Target, a flavin reductase family protein from Aliiroseovarius: MFYEPKNGHGLPHNPFNALIVPRPIAWISTRGSDGSDNLAPYSFFNGAAYEPPQVMFASTSGKGDRKLGKDTLDNINANGVFCIHMVGDTLTDAMNLTSGSYPRDVDEIALADLERVECNTIAAARLPAAPAALECKLTRITRLPGDENLVCFGEVTGIHLHDDCMVDGMFDITLARPLARLGYRDYTVVTDKFTLNRPGE

Starting nanobody: DVQLQASGGGSVQAGGSLRLSCVASQNIVGKFVMGWYRQVPGSQRERVALIYEEQLEYAGSVEGRFTISRDNAKNSIYLQMNNLKPEDSAVYYCRALRSGVYWGQGTQVTVSS

Predicted structure:
Amino acid sequence: MFYEPKNGHGLPHNPFNALIVPRPIAWISTRGSDGSDNLAPYSFFNGAAYEPPQVMFASTSGKGDRKLGKDTLDNINANGVFCIHMVGDTLTDAMNLTSGSYPRDVDEIALADLERVECNTIAAARLPAAPAALECKLTRITRLPGDENLVCFGEVTGIHLHDDCMVDGMFDITLARPLARLGYRDYTVVTDKFTLNRPGE
Amino acid sequence: DVQLQASGGGSVQAGGSLRLSCVASQNIVGKFVMGWYRQVPGSQRERVALIYEEQLEYAGSVEGRFTISRDNAKNSIYLQMNNLKPEDSAVYYCRALRSGVYWGQGTQVTVSS
């Protein structure tokens, strides 16, 4: 079938996000000016540049996502820092719990029964249970067309690699087993990989 | 200061049912994230069920068998435990969470084969 998004898709559910898969998940901790911690997951997340290492994530106008994005972006606007965690498969229930709607003063790290430590390069919490974490400083927030579509960019100032995921000096994603978002309500876990050599190498 | 009192534990044979109750000392049940946790000796407490407004969450091991509910007028939450199994044996705790975390005293549930 074919459709133009401006005319609607004519299906029971919007298939748009089901085509942009598998999406990495940024499980982002931030801190308010009062010292309170916040934790929320984002699936509009990717690397943006390599040197210096930079990332981006988006807060979109989805009804549920608007409240989560507001708390996260309010904290980032206030102090310019955030920490992104990889969601290993053993953290699935904890991640999903933090995607719920709660009053701003609910501590989602405590809600999900997670331990926390301080980040090394930024004033934010880090989840030691995560297979990897990226400590980030805000570089810009860009408004996209539409209602409350914001893209947050950050420079990565610190990188945590869990020792249990290291094999022969390499980070082994099949040991980290991260969740990735698929369309609708679906997820997958990265359990397998294969290697390609570039032609002529 | 928030105080929580859990009750309703006991001994039951496998396949049986129990209903736990938790009464809060203040009018918080409709305002806080409320939940039930359980702990066997030598293990960490594990989350069993949570309730906040219409949002309900259950551990996979109890889903379909346990039901969390609340009564705001009685300032209480409940855990209806059906089709109990020996692995459900534990001390059960209620928890209230908002900016801080508050725990009740445990109530023992023992399920025999």

Numbering runs sequentially along each chain, with no antibody scheme. The site on the target combines helical residues (D93, A94, N96, L97, A110 to A112) with loops (G100 to P103, D105 to D107, D113). It offers hydrophobic surfaces among several aspartates, and the nanobody meets it with all three CDRs and framework residues Y37 and R47. Every structure and binding effect here comes from computation, not experiment. Each candidate is compared with the baseline, the best design so far.

The first candidate is L97Y+S99R, in CDR3. The binder's L97 packs against target A110 and L111, while S99 only grazes target D105. The pair is expected to hurt binding. Y97 adds contact with target V106 and a hydrogen bond to the D107 backbone, and R99 forms a salt bridge with D105, but binder R98 loses its own backbone bond to D107. These mostly favorable-looking contacts do not explain the result.

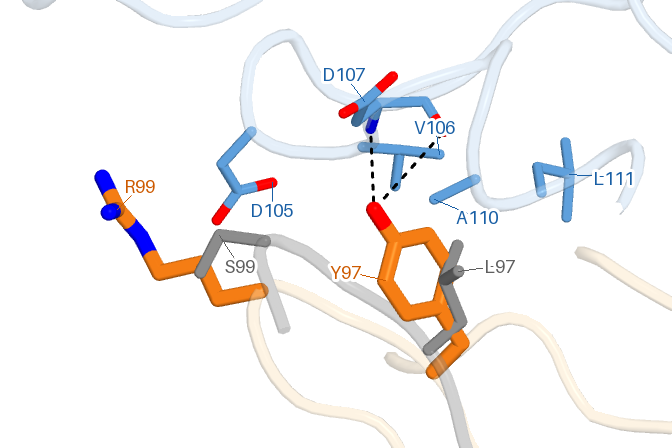
L97Y+S99R beside target D105, V106, D107, A110 and L111, with old side chains gray, new ones orange and target residues blue. Throughout, dashed lines are the polar contacts of just the one model drawn; the text follows the consensus of the predictions, so the two can differ.

Next comes E57H+A59N, in CDR2. E57 rests on target L97, and A59 has no lasting contact. This is expected to help, and it becomes the baseline. H57 keeps the L97 contact and hydrogen-bonds to target D93, which also gains a salt bridge from binder R47. N59 finds no steady partner. Removing a negative charge near an aspartate is a plausible reason, though neither edit is tested alone.

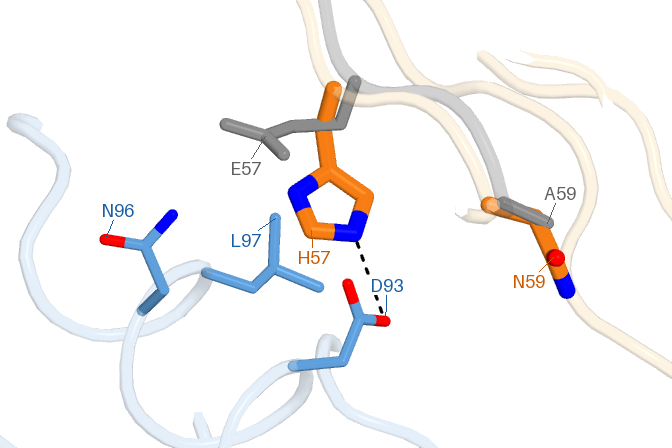
E57H+A59N with target D93, N96 and L97.

L50M+R95K+S99R+V101M spans CDR2 and CDR3. L50 packs on target L97, and R95 pairs with target D113 while bonding to the backbone of A110 and L111. S99 and V101 merely brush target D105 and A110, respectively. The set is expected to help, so all four edits carry forward. M50 holds the L97 contact, K95 keeps the salt bridge, R99 pairs with D105, and M101 packs on A110. Longer side chains at 99 and 101 may turn marginal contacts into useful ones, but the credit belongs to the group.

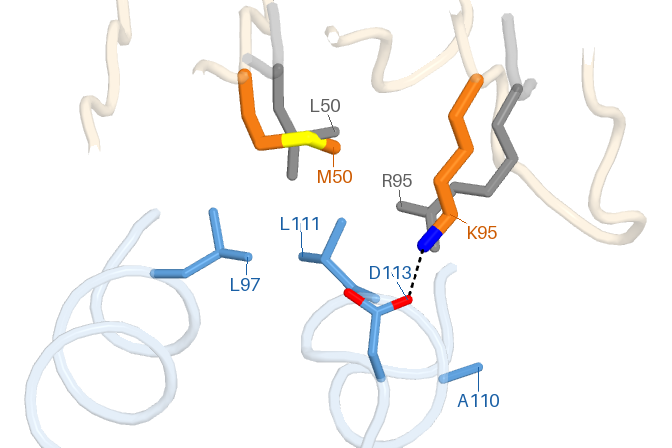
R95K and L50M with target L97, A110, L111 and D113.

V33D+M50V+H57S+K95Q touches every CDR. On the target, V33 contacts Y102, V106 and L111; M50 contacts L97; H57 contacts D93, N96 and L97; and K95 pairs with D113. The combination is expected to hurt badly, and no reliable bound structure emerges. Likely costs include a charge placed against hydrophobic residues, reduced packing and a lost salt bridge.

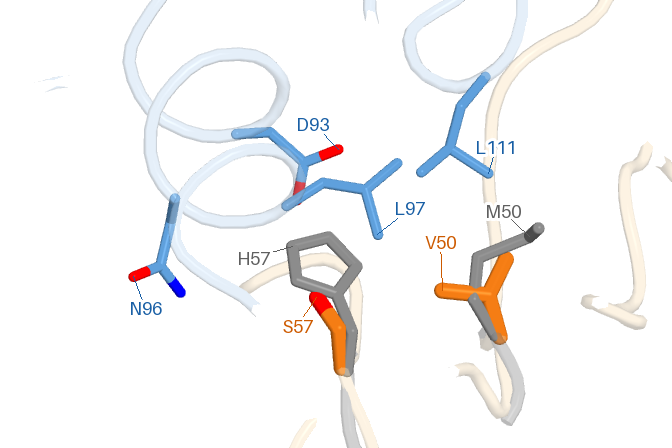
H57S and M50V, laid onto the baseline's pose, with target D93, N96, L97 and L111.

Y52V changes the CDR2 tyrosine that lies against target Y102 and P103. This single edit is expected to hurt severely, leaving the binding pose uncertain. Valine probably cannot replace the broad face that a ring presents to tyrosine and proline.

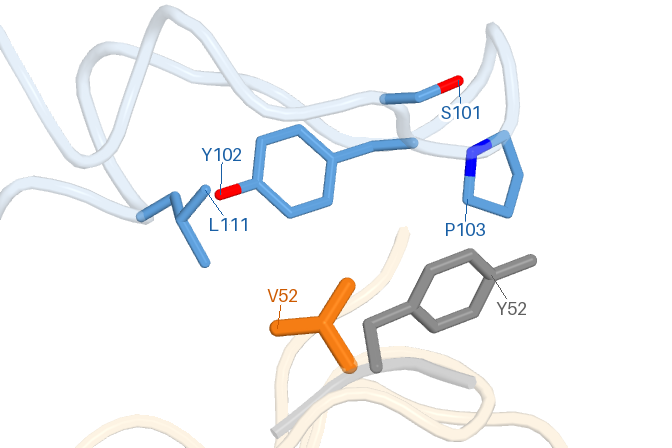
Y52V with target S101, Y102, P103 and L111.

In H57F+R98L, the histidine being replaced hydrogen-bonds to target D93, and the arginine packs on target P103 and D105 and pairs with the latter. Together the edits are expected to hurt a great deal. F57 and L98 retain much of the packing, but the hydrogen bond and salt bridge vanish, as does binder R47's bridge to D93. Nonpolar groups seem poor partners for these aspartates.

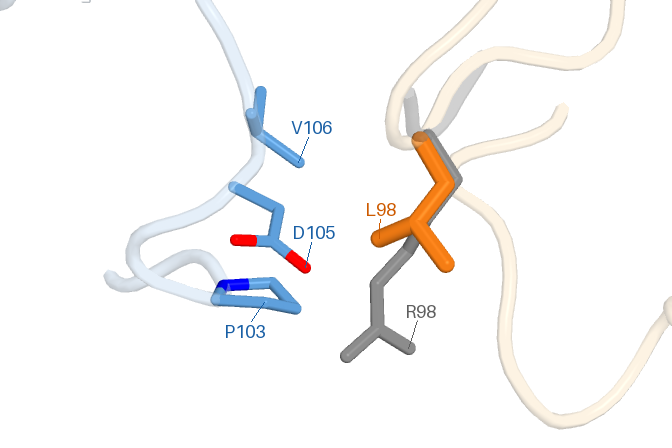
R98L with target P103, D105 and V106.

The next candidate is V33F+Q55L. V33, in CDR1, sits against target Y102, V106 and L111. Q55, in CDR2, lies along target G100 and S101 and bonds to the S101 backbone. This pair is expected to hurt substantially. F33 reaches the same partners as valine, but L55 gives up the hydrogen bond and moves to Y102, and binder Y52 and H57 shed contacts. The larger ring may crowd its neighbors.

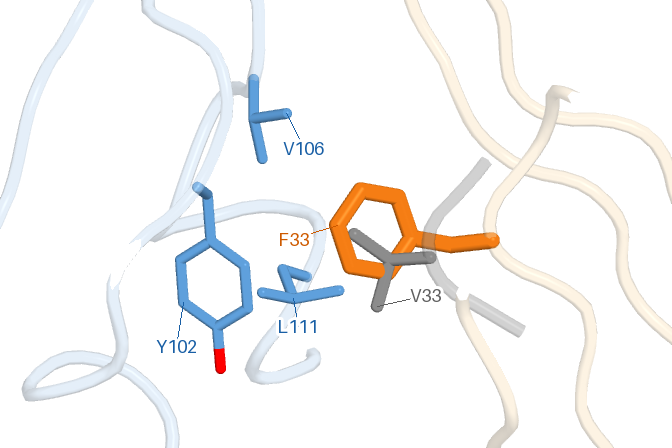
V33F with target Y102, V106 and L111.

Y52M puts a flexible side chain where the tyrosine meets target Y102 and P103. It is expected to hurt greatly, although M52 still touches both. The contacts alone do not explain this; a rigid, flat ring may simply fit better.

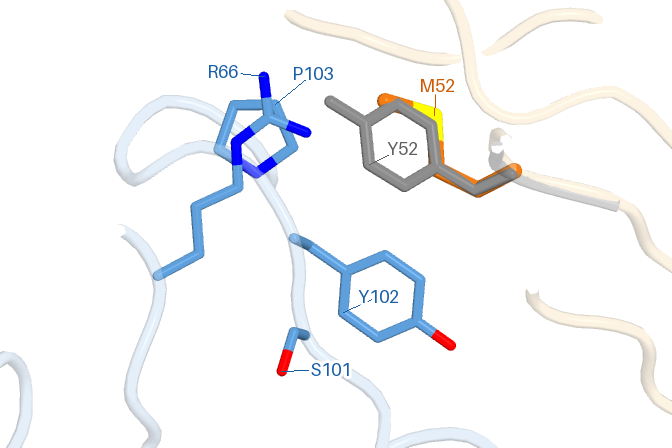
Y52M with target R66, S101, Y102 and P103.

L97Y now appears alone, replacing the binder leucine that packs on target A110 and L111. The edit is expected to help and joins the baseline. Y97 keeps those partners, extends to V106 and hydrogen-bonds to the D107 backbone, while binder H57 gains a bond to target N96. Tyrosine probably suits a hydrophobic patch with an available backbone group at its edge. The first candidate held this same edit, so its value appears to depend on the surrounding sequence.

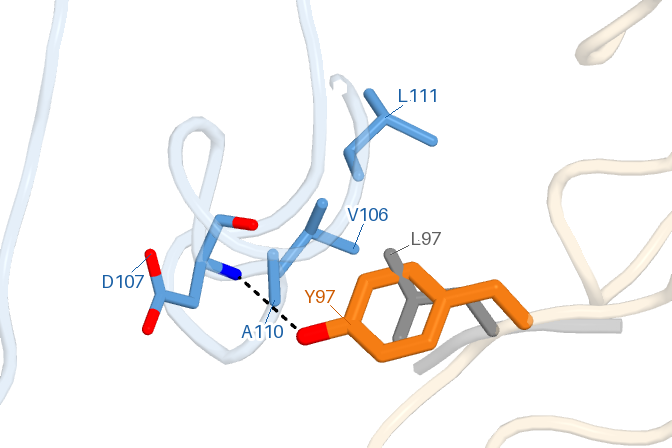
L97Y with target V106, D107, A110 and L111.

Y52G+Y97F alters two tyrosines: Y52, against target Y102 and P103, and Y97, which spans target V106, A110 and L111 and bonds to D107. The change is expected to hurt considerably. G52 makes no lasting contact, and F97 keeps the packing without the hydrogen bond. Given the sensitivity of position 52, the missing hydroxyl at 97 cannot be judged separately.

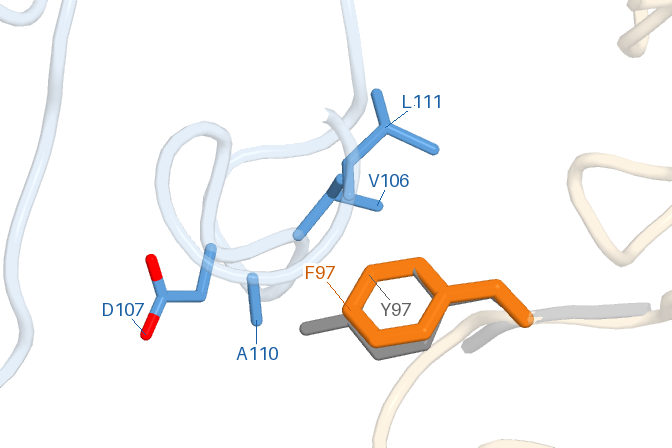
Y97F with target V106, D107, A110 and L111.

Q55L by itself replaces the glutamine that packs on target G100 and S101 and bonds to the S101 backbone. It is expected to hurt. L55 keeps the packing and adds Y102, but cannot hydrogen-bond, and binder H57 loses its bond to target N96. The extra hydrophobic contact apparently fails to make up for the polar ones.

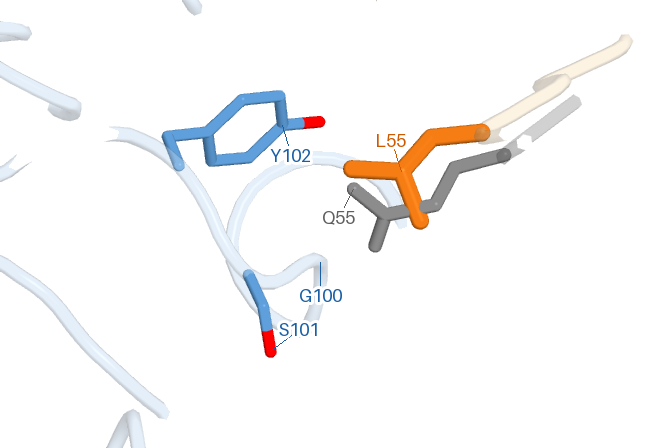
Q55L with target G100, S101 and Y102.

Y97N puts a small amide in place of the ring that covers target V106, A110 and L111 and bonds to D107. This is expected to hurt markedly. N97 touches only L111, which suggests that hydrogen-bonding ability is of little use here without reach and hydrophobic surface.

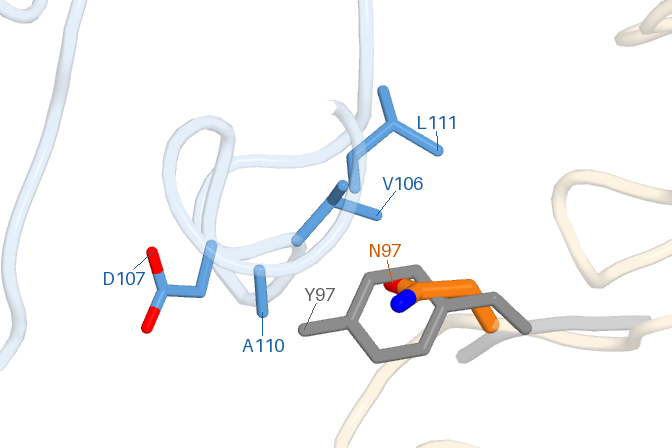
Y97N with target V106, D107, A110 and L111.

Y52F+Y58S+N59S+Y97R changes both tyrosines again, Y52 at target Y102 and P103 and Y97 at the V106 to L111 patch, plus two residues that skim target D93. The set is expected to hurt heavily. F52 keeps its packing, S58 loses touch, and R97 contacts only L111. S59 bonds to D93, but binder R47 and H57 lose their polar links to it. The losses at 97 and around D93 are both plausible causes.

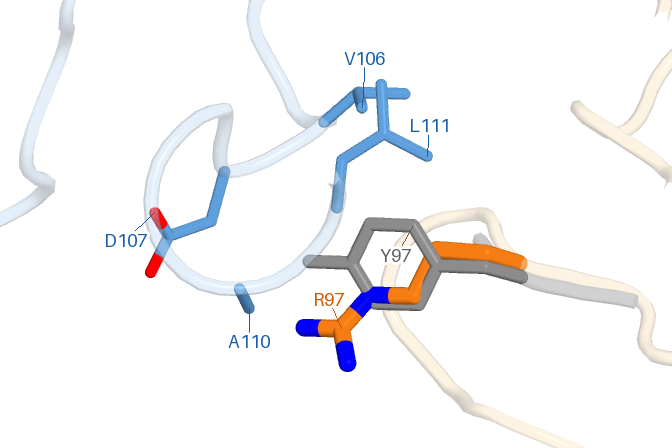
Y97R with target V106, D107, A110 and L111.

Y52D+Y97G replaces the ring on target Y102 and P103 and the ring on target V106, A110 and L111. It is expected to hurt sharply, with no dependable pose to inspect. Presumably neither aspartate nor glycine can cover these surfaces.

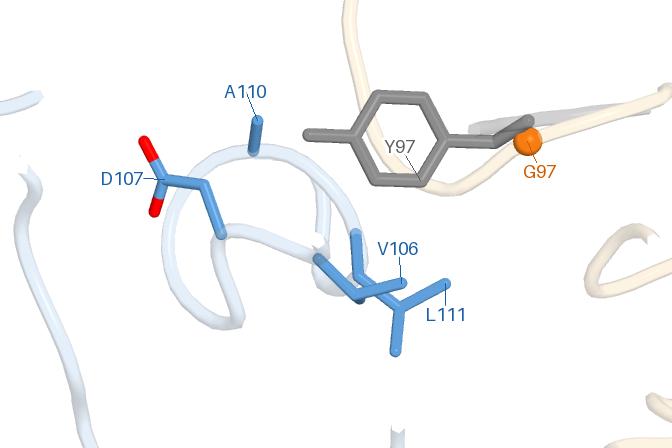
Y97G, laid onto the baseline's pose, with target V106, D107, A110 and L111.

Y58S+Y97V+R98L+R99K mainly reworks CDR3. Y58 grazes target D93, Y97 covers the V106 to L111 patch, and both arginines pair with target D105. These edits are expected to hurt strongly. S58 remains marginal and V97 reaches only L111. L98 and K99 touch D105 without salt bridges, and a backbone bond from L98 to target D107 apparently cannot offset the lost packing and charge pairing.

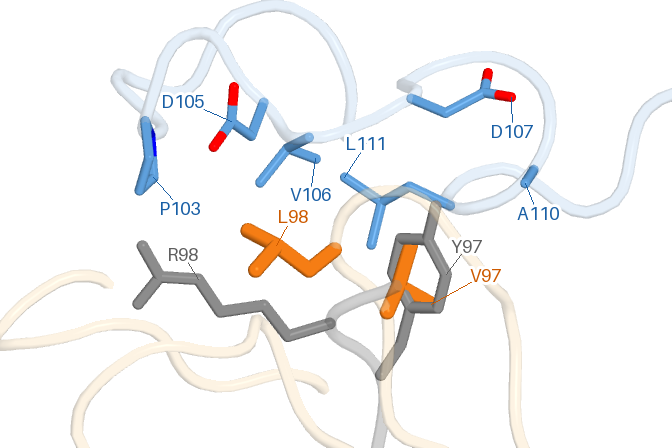
R98L and Y97V with target P103, D105, V106, D107, A110 and L111.

The best design carries L50M+E57H+A59N+R95K+L97Y+S99R+V101M. It has a confidently modelled interface and is predicted to bind far better than the start.

Final nanobody: DVQLQASGGGSVQAGGSLRLSCVASQNIVGKFVMGWYRQVPGSQRERVAMIYEEQLHYNGSVEGRFTISRDNAKNSIYLQMNNLKPEDSAVYYCKAYRRGMYWGQGTQVTVSS

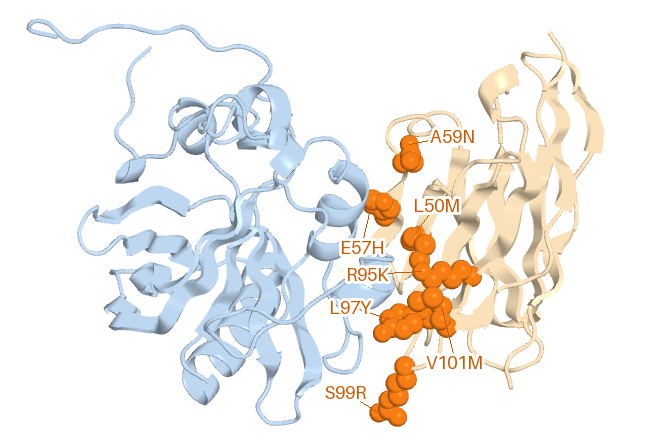
The final complex, with the target pale blue, the binder pale orange and side chains that differ from the start as orange spheres.

For this target, the predictions favor tyrosines at binder positions 52 and 97, the first against target Y102 and P103, the second across target V106, A110 and L111 with a bond to the D107 backbone. They also favor glutamine at 55 for the target's S101 backbone.

Evidence from grouped edits supports histidine at 57 for target D93 and N96, arginines at 98 and 99 for target D105, and lysine at 95 for target D113, alongside the unedited Y37 and R47. Valine at 33 and methionine at 50 supply hydrophobic packing. The predictions argue against nonaromatic replacements at 52, small side chains at 97, negative charge against the hydrophobic patches, and trading hydrogen bonds or salt bridges for nonpolar contact alone.